Biochemist: The target is a bacterial transcription factor zinc-finger domain-containing protein, possibly just one domain of it: MDRRRSSGRGNEIGDRRTSQINMQTEALNCPNCGAAVESDRTQCQFCKSRLKTVGCPSCLGLMFLGNKFCGHCGAAAVDTQLVDEKDPGSCPRCETKLQSLRVGTANMRECERCGGFWMSRKTFEHLCDDKEQQSAVISYVGDQNRELNTAEPINYVPCPDCKELMNRSNFARISGVIIDLCKNHGIWFDANELPKIISFIDEGGLKRSREKEKIALDDERSRIRDEQGRLERMQRRSGGGRFDRDNDESGWSGVVAKLFDL

The starting design is an 80-residue minibinder: SFAALIERLVRAGLSPNAYLYLRRLRDPGRHSPPIAENLERYLARRGLEELARKVREARERGDYARAIEIIEEYLDEIEQ

Folding the sequences together gives this model.
Amino acid sequence: MDRRRSSGRGNEIGDRRTSQINMQTEALNCPNCGAAVESDRTQCQFCKSRLKTVGCPSCLGLMFLGNKFCGHCGAAAVDTQLVDEKDPGSCPRCETKLQSLRVGTANMRECERCGGFWMSRKTFEHLCDDKEQQSAVISYVGDQNRELNTAEPINYVPCPDCKELMNRSNFARISGVIIDLCKNHGIWFDANELPKIISFIDEGGLKRSREKEKIALDDERSRIRDEQGRLERMQRRSGGGRFDRDNDESGWSGVVAKLFDL
Amino acid sequence: SFAALIERLVRAGLSPNAYLYLRRLRDPGRHSPPIAENLERYLARRGLEELARKVREARERGDYARAIEIIEEYLDEIEQ
């Protein structure tokens, strides 16, 4: 009895993806004509439809955008709609025209060259608080490891809407994900940053961020107390009620609001 | 930390989405079999056939914790 290798032999077909190693593909169904097409193709060889691979929202398996159900687990695909917007603006990194789209309920703009995304503050607040929407966005973003430029130049980049240089910020202070934001319009995410942010949220990052902020505030109050005279502090102890906002509502809206406060 | 794991995955030539496979497998449920199968396929697509084989063996036993450990051991190995 001859045992099969679990993974197939990598076959090179003469494509330009040799710098991306010997990758296996899988057959997926074209959403337009139903034919089996290799997962690495950008066009169906039978009906000529454009093809984009995305991840299943439930099992993360590959599927072509436009199929209604995942072929691996049967879950429904995310509702995704390309939007013809007259002036979607330019990618802050590539200066190419952005593509407007809706993923679930999230209105976004994508740079197809670098894989970066743009969304409004309101859309991002909703994304942070809605796990179904997080799954939808992750499904659409899929695998972005396509030789995108991930070496980060330390440059400020222009807002797609107003062209003013955007601020760089560490999401939730401790996430380690640096995002670019325009106070009036929205947030730019470089390739791979949305998955990192969603992973941070999934790991309980909100609670850790709030605890870190409380510690920093307590340290500052201790320094002020030590530096000022005791008599002045005695006057303030009877008025300490101004910090009665210890009841925080759960949710990311406060964290996102602080990104834009300045 | 999870941010450090994502950076390790990117340096290894894996997308940050590979972290999501690992994260989903740490909480086993009715979707764990297709998630683990898709992790195996993902690794094979990246040319990591020996790693994919190890993950397949763990998946066939339902040992998703072991599948995660295999990935972490691979990352440790290539960083030396």
């Amino acid at each position: 009895m001859d045992r099969r290798r679990s993974s197939g032999r990598g076959n090179e077909i003469g494509d330009r993806r040799t710098s991306q190693i010997n990758m296996q593909t899988e057959a997926l169904n074209c959403p337009n004509c139903g034919a089996a097409v290799e997962s690495d193709r950008t066009q169906c060889q039978f009906c000529k439809s454009r093809l984009k691979t995305v991840g299943c929202p439930s099992c993360l398996g590959l599927m072509f955008l436009g199929n209604k159900f995942c072929g691996h687990c049967g879950a429904a695909a995310v509702d995704t709609q390309l939007v013809d917007e007259k002036d979607p603006g330019s990618c802050p990194r590539c200066e190419t025209k952005l593509q407007s789209l809706r993923v679930g309920t999230a209105n976004m703009r994508e740079c197809e060259r670098c894989g970066g995304f743009w969304m409004s503050r309101k859309t991002f607040e909703h994304l942070c608080d809605d796990k179904e929407q997080q799954s939808a966005v992750i499904s659409y973003v899929g695998d972005q490891n396509r030789e995108l430029n991930t070496a980060e130049p330390i440059n400020y980049v222009p807002c797609p809407d107003c062209k003013e240089l955007m601020n760089r910020s560490n999401f939730a202070r401790i996430s380690g994900v640096i995002i670019d934001l325009c106070k009036n319009h929205g947030i730019w995410f470089d390739a791979n940053e949305l998955p990192k942010i969603i992973s941070f949220i999934d790991e309980g990052g909100l609670k850790r961020s709030r605890e870190k902020e409380k510690i920093a505030l307590d340290d500052e109050r201790s320094r002020i107390r030590d530096e000022q005279g005791r008599l002045e502090r005695m006057q303030r102890r009877s008025g300490g009620g101004r910090f009665d906002r210890d009841n925080d509502e759960s949710g990311w809206s406060g964290v996102v609001a602080k990104l834009f406060d300045l | 930390s999870f941010a450090a794991l994502i950076e390790r995955l990117v340096r290894a030539g894996l997308s940050p989405n590979a972290y999501l496979y690992l994260r989903r497998l740490r909480d086993p449920g009715r979707h764990s079999p297709p998630i683990a199968e898709n992790l195996e396929r993902y690794l094979a697509r990246r040319g990591l056939e020996e790693l994919a084989r190890k993950v397949r063996e763990a998946r066939e036993r339902g040992d998703y914790a072991r599948a995660i450990e295999i990935i972490e051991e691979y990352l440790d190995e290539i960083e030396q």

What is the site like?

Structural biologist: It includes the target's cysteine-rich stretch around Cys59 and Leu60, a helix and loop spanning Ser135 to Asn145, and a helix carrying Lys196, Asp202 and Glu203. Every structure and binding effect here is computed, not measured. The starting binder has no reliable placement on the target.

Biochemist: Is binding impaired by the binder mutations Asn38→Gln and Arg45→Asn?

Structural biologist: Yes, it's predicted to be impaired. Helix 3 gets a longer amide and loses a positive charge, but neither design docks reliably, so contacts can't explain why.

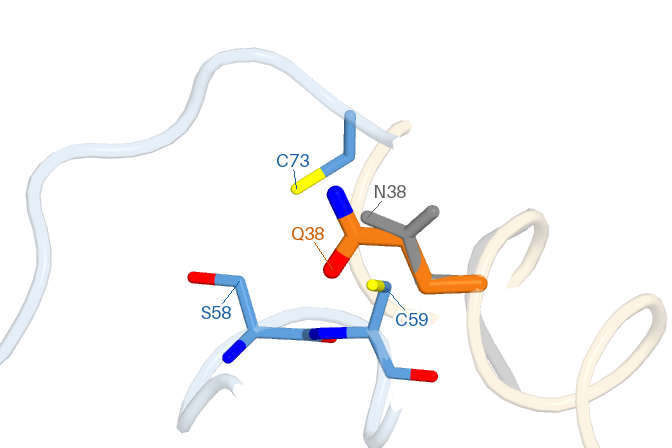
Asn38→Gln near target Ser58, Cys59 and Cys73, with the old side chain gray (overlaid on the new pose), the new one orange and target residues blue. Dashes in these pictures mark polar contacts in a single prediction; the discussion ignores those that don't recur across predictions.

Biochemist: Are Arg24→His and Arg46→Ile likely to harm binding?

Structural biologist: Yes, the prediction is that they do. Helices 2 and 3 each give up an arginine, though without a trustworthy pose I can't identify a lost interaction.

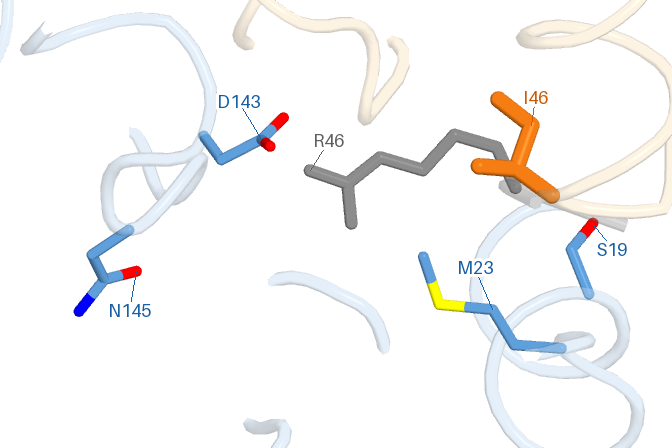
Arg46→Ile, with target Met23, Asp143 and Asn145.

Biochemist: In the model, do Ala44→Glu and Arg45→Gln tighten or loosen the complex?

Structural biologist: They loosen the modelled complex. Helix 3 becomes more negative, but its placement remains uncertain, and so does the cause.

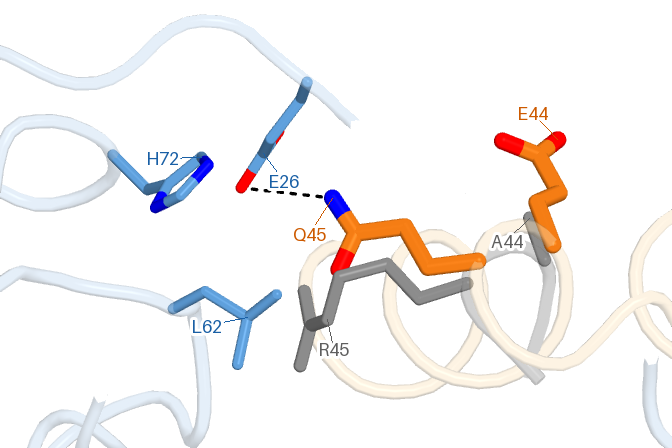
Ala44→Glu and Arg45→Gln, with the old binder overlaid on the new pose, near target Glu26, Leu62 and His72.

Biochemist: Is binding impaired by Arg56→His and Glu57→Ala?

Structural biologist: Yes, predicted binding is weaker. Helix 4 loses two opposite charges, again with no dependable pose to interpret. The starting design remains the running best.

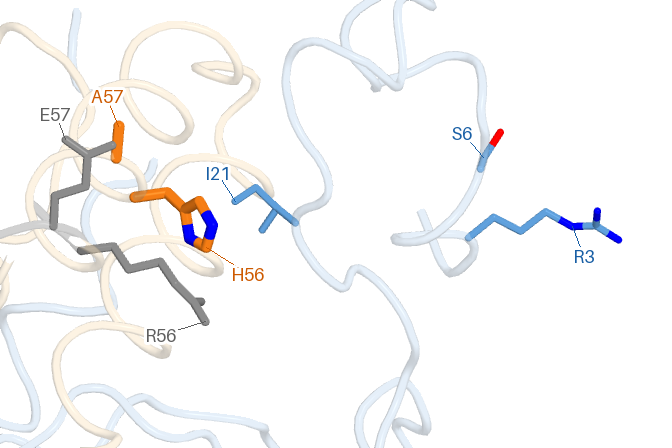
Arg56→His and Glu57→Ala, with target Arg3, Ser6 and Ile21.

Biochemist: Are Val10→Leu and Asn17→Tyr likely to be harmful?

Structural biologist: No, they're predicted to be highly beneficial, and both enter the running best. The binder now has a well-defined pose. Leu10 in helix 1 rests against target Lys196, while Tyr17 in helix 2 lies against Leu60, Ile138, Gly142 and Asp143. The large ring plausibly ties two parts of the site together, although the mutations' contributions can't be separated.

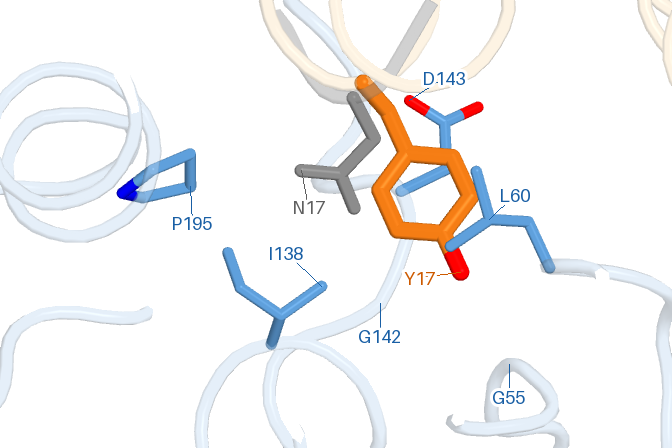
Asn17→Tyr, with target Leu60, Ile138, Gly142 and Asp143.

Biochemist: Do Arg24→Gln and Arg41→Phe tighten or loosen that modelled complex?

Structural biologist: They loosen it greatly. In the running best, Arg24 of helix 2 hydrogen-bonds to the target backbone at Pro57 and Ser58 and leans on Leu60, while Arg41 of helix 3 forms a salt bridge with Glu26. Glutamine is shorter and phenylalanine can't pair with an acid, which may be why the pose becomes uncertain.

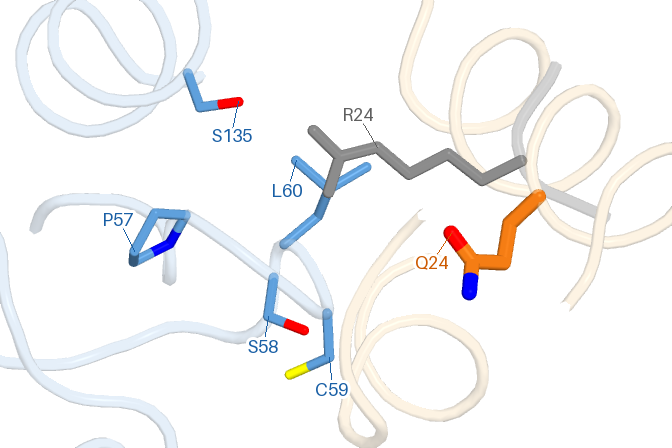
Arg24→Gln, overlaid on the earlier pose, near target Pro57, Ser58 and Leu60.

Biochemist: Is binding impaired by Arg23→Trp and Ala44→Arg?

Structural biologist: Yes, severely, in the prediction. On helix 2, Trp23 replaces a salt bridge to target Asp202 with a hydrogen bond and packing. Position 44 on helix 3 only grazes the target either way. The binder shifts: its Arg45 gains a salt bridge to Glu26, but Pro16, Tyr19 and Tyr42 lose packing against target Lys196, Glu203 and Asp143, respectively. Those scattered losses may outweigh the gain.

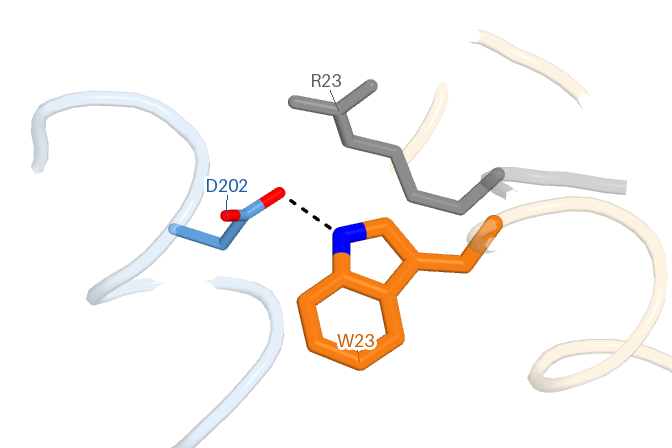
Arg23→Trp, with target Asp202.

Biochemist: Are Tyr19→Lys and Arg24→Met likely to harm binding?

Structural biologist: Yes, the computed harm is large, and no reliable pose remains. Both sit on helix 2, where Tyr19 normally contacts target Ser199 and hydrogen-bonds to Glu203. Lysine lacks that ring, and methionine's side chain can't donate Arg24's hydrogen bonds to the target backbone. Either loss could matter.

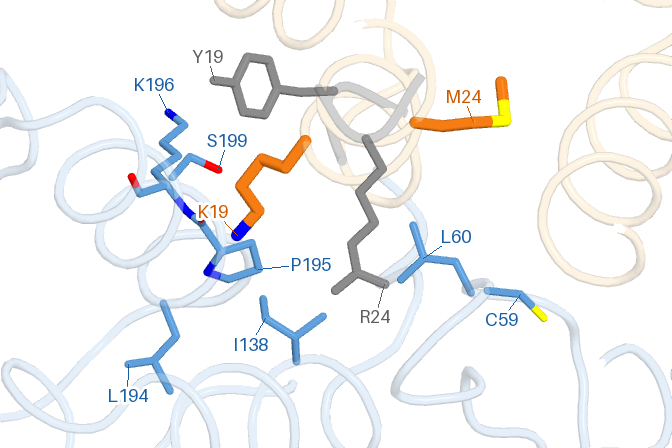
Tyr19→Lys and Arg24→Met, overlaid on the earlier pose, near target Leu60, Lys196 and Ser199.

Biochemist: In the model, do Arg41→Ser and Arg45→Trp tighten or loosen the complex?

Structural biologist: The modelled complex is much looser, with no convincing placement. Serine can't keep Arg41's salt bridge to target Glu26, and a bulky ring replaces Arg45 where it lies against Leu62. Helix 3 may need some positive charge here.

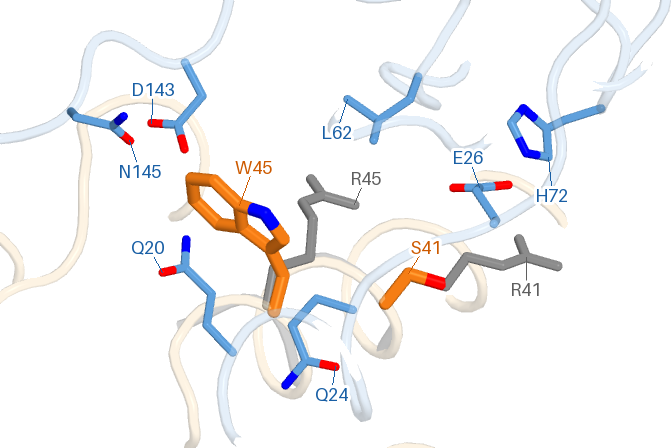
Arg41→Ser and Arg45→Trp, overlaid on the earlier pose, near target Glu26, Leu62 and Asp143.

Biochemist: Is binding impaired by Ile6→Leu and Leu20→Phe?

Structural biologist: Not at all; predicted binding is enhanced, and both join the running best. On helix 1, Ile6 only brushes target Ser199, whereas Leu6 settles against Lys196. On helix 2, Phe20 keeps leucine's contact with Ile138 and also reaches Pro195 and Ile198. Binder Tyr17 gains hydrogen bonds to the backbone of Gly55 and Ser139. Together these seem to outweigh Pro16 losing its contact with target Lys196 and Arg23 its salt bridge to Asp202.

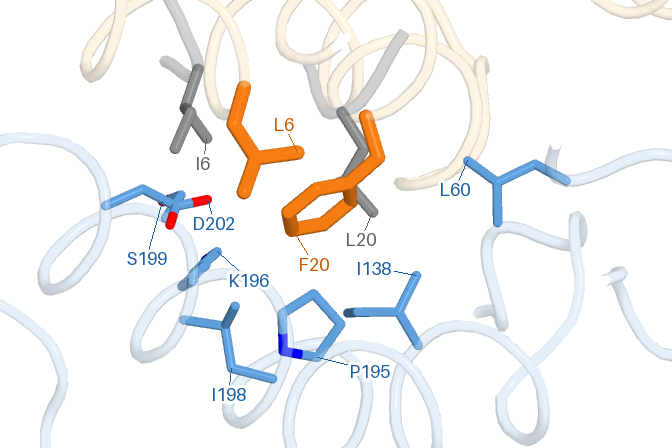
Ile6→Leu and Leu20→Phe, with target Ile138, Pro195, Lys196 and Ile198.

Biochemist: Are Phe2→Leu and Tyr17→Trp likely to be harmful?

Structural biologist: No, they're expected to be neutral, so the running best stands. Leu2 on helix 1 retains little of phenylalanine's contact with target Glu203. Trp17 loses tyrosine's hydrogen bonds and its Ile138 contact but still covers Gly55, Leu60, Gly142 and Asp143. Binder Glu7 loses its salt bridge to Lys196, while Leu10 and Phe20 gain packing that perhaps compensates.

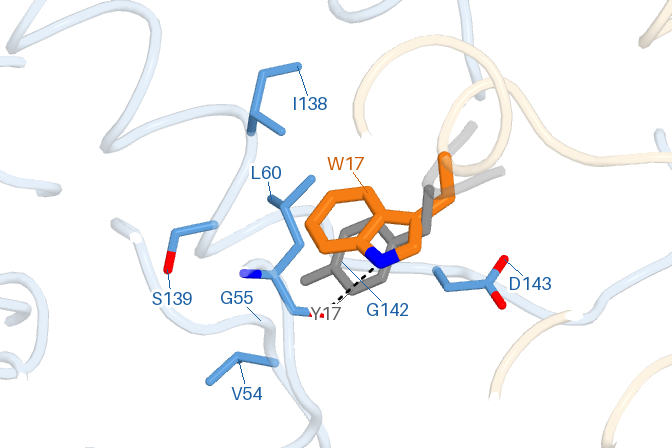
Tyr17→Trp, with target Gly55, Leu60, Ile138 and Asp143.

Biochemist: Do Ser15→His and Asn38→His tighten or loosen the computed complex?

Structural biologist: They loosen it sharply. In the loop before helix 2, His15 trades serine's contacts with target Asp143 and Gln144 for packing and a hydrogen bond at Gly142. On helix 3, Asn38 hydrogen-bonds to the Cys59 backbone and fits against Gly61 and His72; His38 merely rests on Cys59. The pose shifts and binder Pro34 leaves Cys73. Despite new contacts from Leu10 and Arg23, one or both rings may be too bulky.

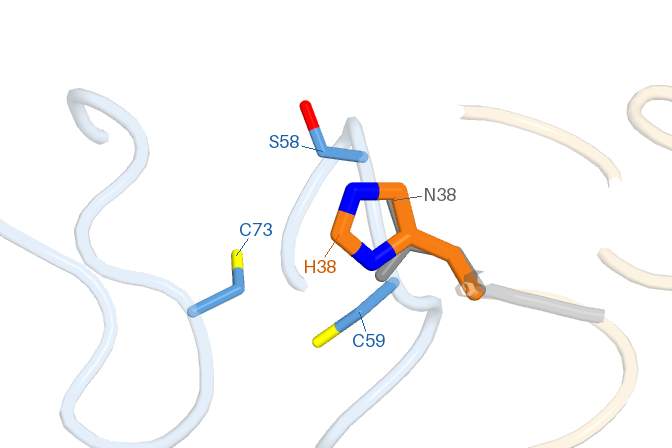
Asn38→His, with the old binder overlaid on the new pose, near target Ser58, Cys59 and Cys73.

Biochemist: Is binding impaired by Tyr17→Glu and Arg26→Tyr?

Structural biologist: Yes, predicted binding falls steeply, and the pose is no longer dependable. On helix 2, glutamate replaces the ring with a negative charge beside target Leu60 and Asp143, while Tyr26 can't keep arginine's salt bridge to Glu203. Both are plausible causes.

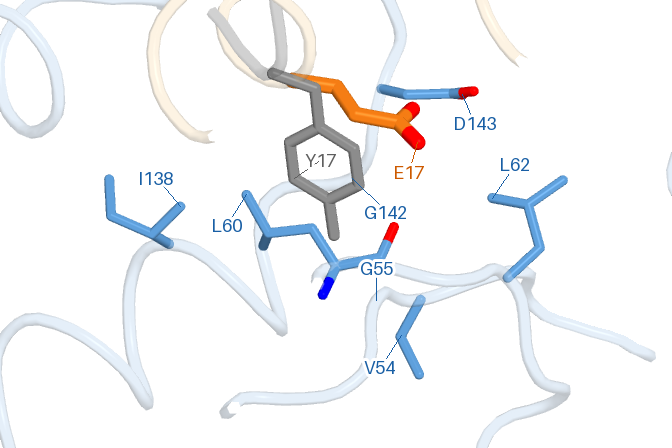
Tyr17→Glu, overlaid on the earlier pose, near target Leu60, Ile138 and Asp143.

Biochemist: Are Leu6→Gln and Arg23→His likely to harm binding?

Structural biologist: No, they're predicted to be about neutral, and neither is kept. Gln6 exchanges packing against target Lys196 for a hydrogen bond to Ser199. His23 touches Asp202 instead of pairing with Glu203. As the binder shifts, Glu7 loses its salt bridge and Tyr17 its hold on Gly55, but added packing from binder Pro16, Tyr19 and Phe20 may balance that.

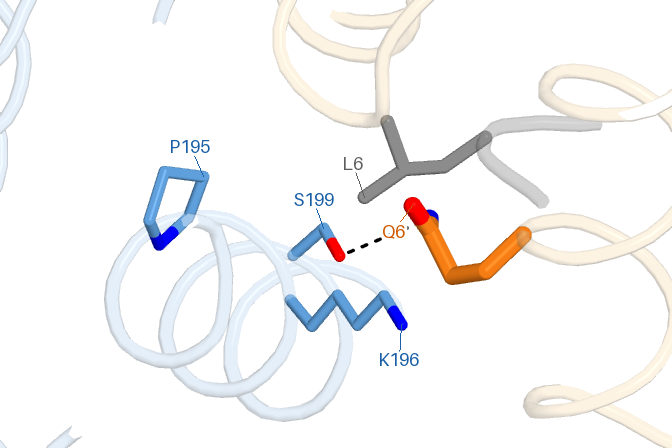
Leu6→Gln, with target Pro195, Lys196 and Ser199.

Biochemist: In the model, do Arg45→Gln and Gly47→Asn tighten or loosen the complex?

Structural biologist: Neither; modelled binding is about unchanged, and the running best stays. Gln45 gives up arginine's contact with target Leu62 and salt bridge to Asp143, but hydrogen-bonds to Glu26 and, backbone to backbone, Gln24. In the following loop, where glycine makes no lasting contact, Asn47 bonds to Gln24 and the Asn22 backbone. The new polar contacts apparently offset the losses.

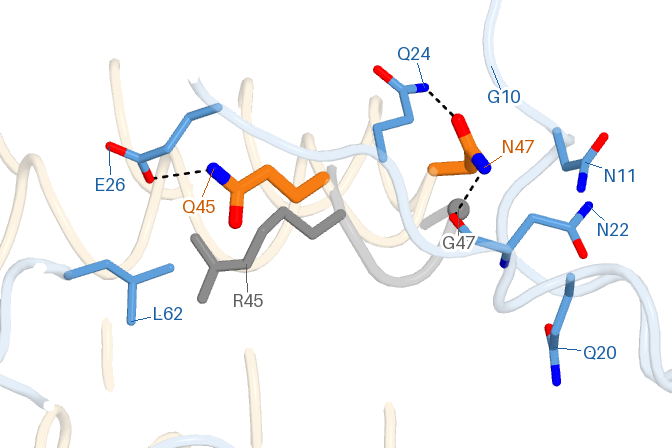
Arg45→Gln and Gly47→Asn, with target Asn22, Gln24, Glu26 and Leu62.

Biochemist: Which design is best overall?

Structural biologist: The one carrying Ile6→Leu, Val10→Leu, Asn17→Tyr and Leu20→Phe, with a confidently modelled interface and far better predicted binding than the start: SFAALLERLLRAGLSPYAYFYLRRLRDPGRHSPPIAENLERYLARRGLEELARKVREARERGDYARAIEIIEEYLDEIEQ

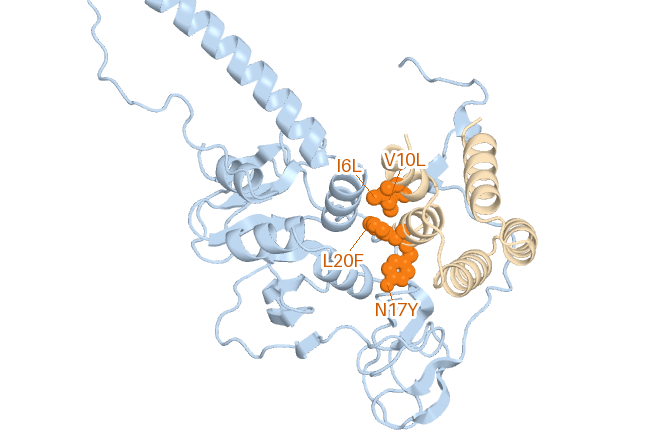
The final complex, with the target pale blue, the binder pale orange and side chains differing from the start as orange spheres.

Biochemist: So what does this target want from a binder?

Structural biologist: The predictions favor an interface centered on helix 2, though every mutation comes paired, so individual roles are inferred. They favor an aromatic at binder position 17, tyrosine or perhaps tryptophan, between target Leu60 and Gly142, and phenylalanine at 20 against hydrophobic Ile138, Pro195 and Ile198. Leucines at 6 and 10 add flanking packing.

Around that core, they favor hydrogen-bond donors facing the target's Pro57 to Cys59 backbone, supplied by Arg24 and Asn38, and partners for its Glu203, supplied by Tyr19 and Arg26. Binder positions 6, 23 and 45 accept some polar replacements when other contacts compensate.

They disfavor combinations that put an acid at 17, strip Arg24 or Arg41, add histidines at 15 and 38, or place tryptophan at 23 or 45.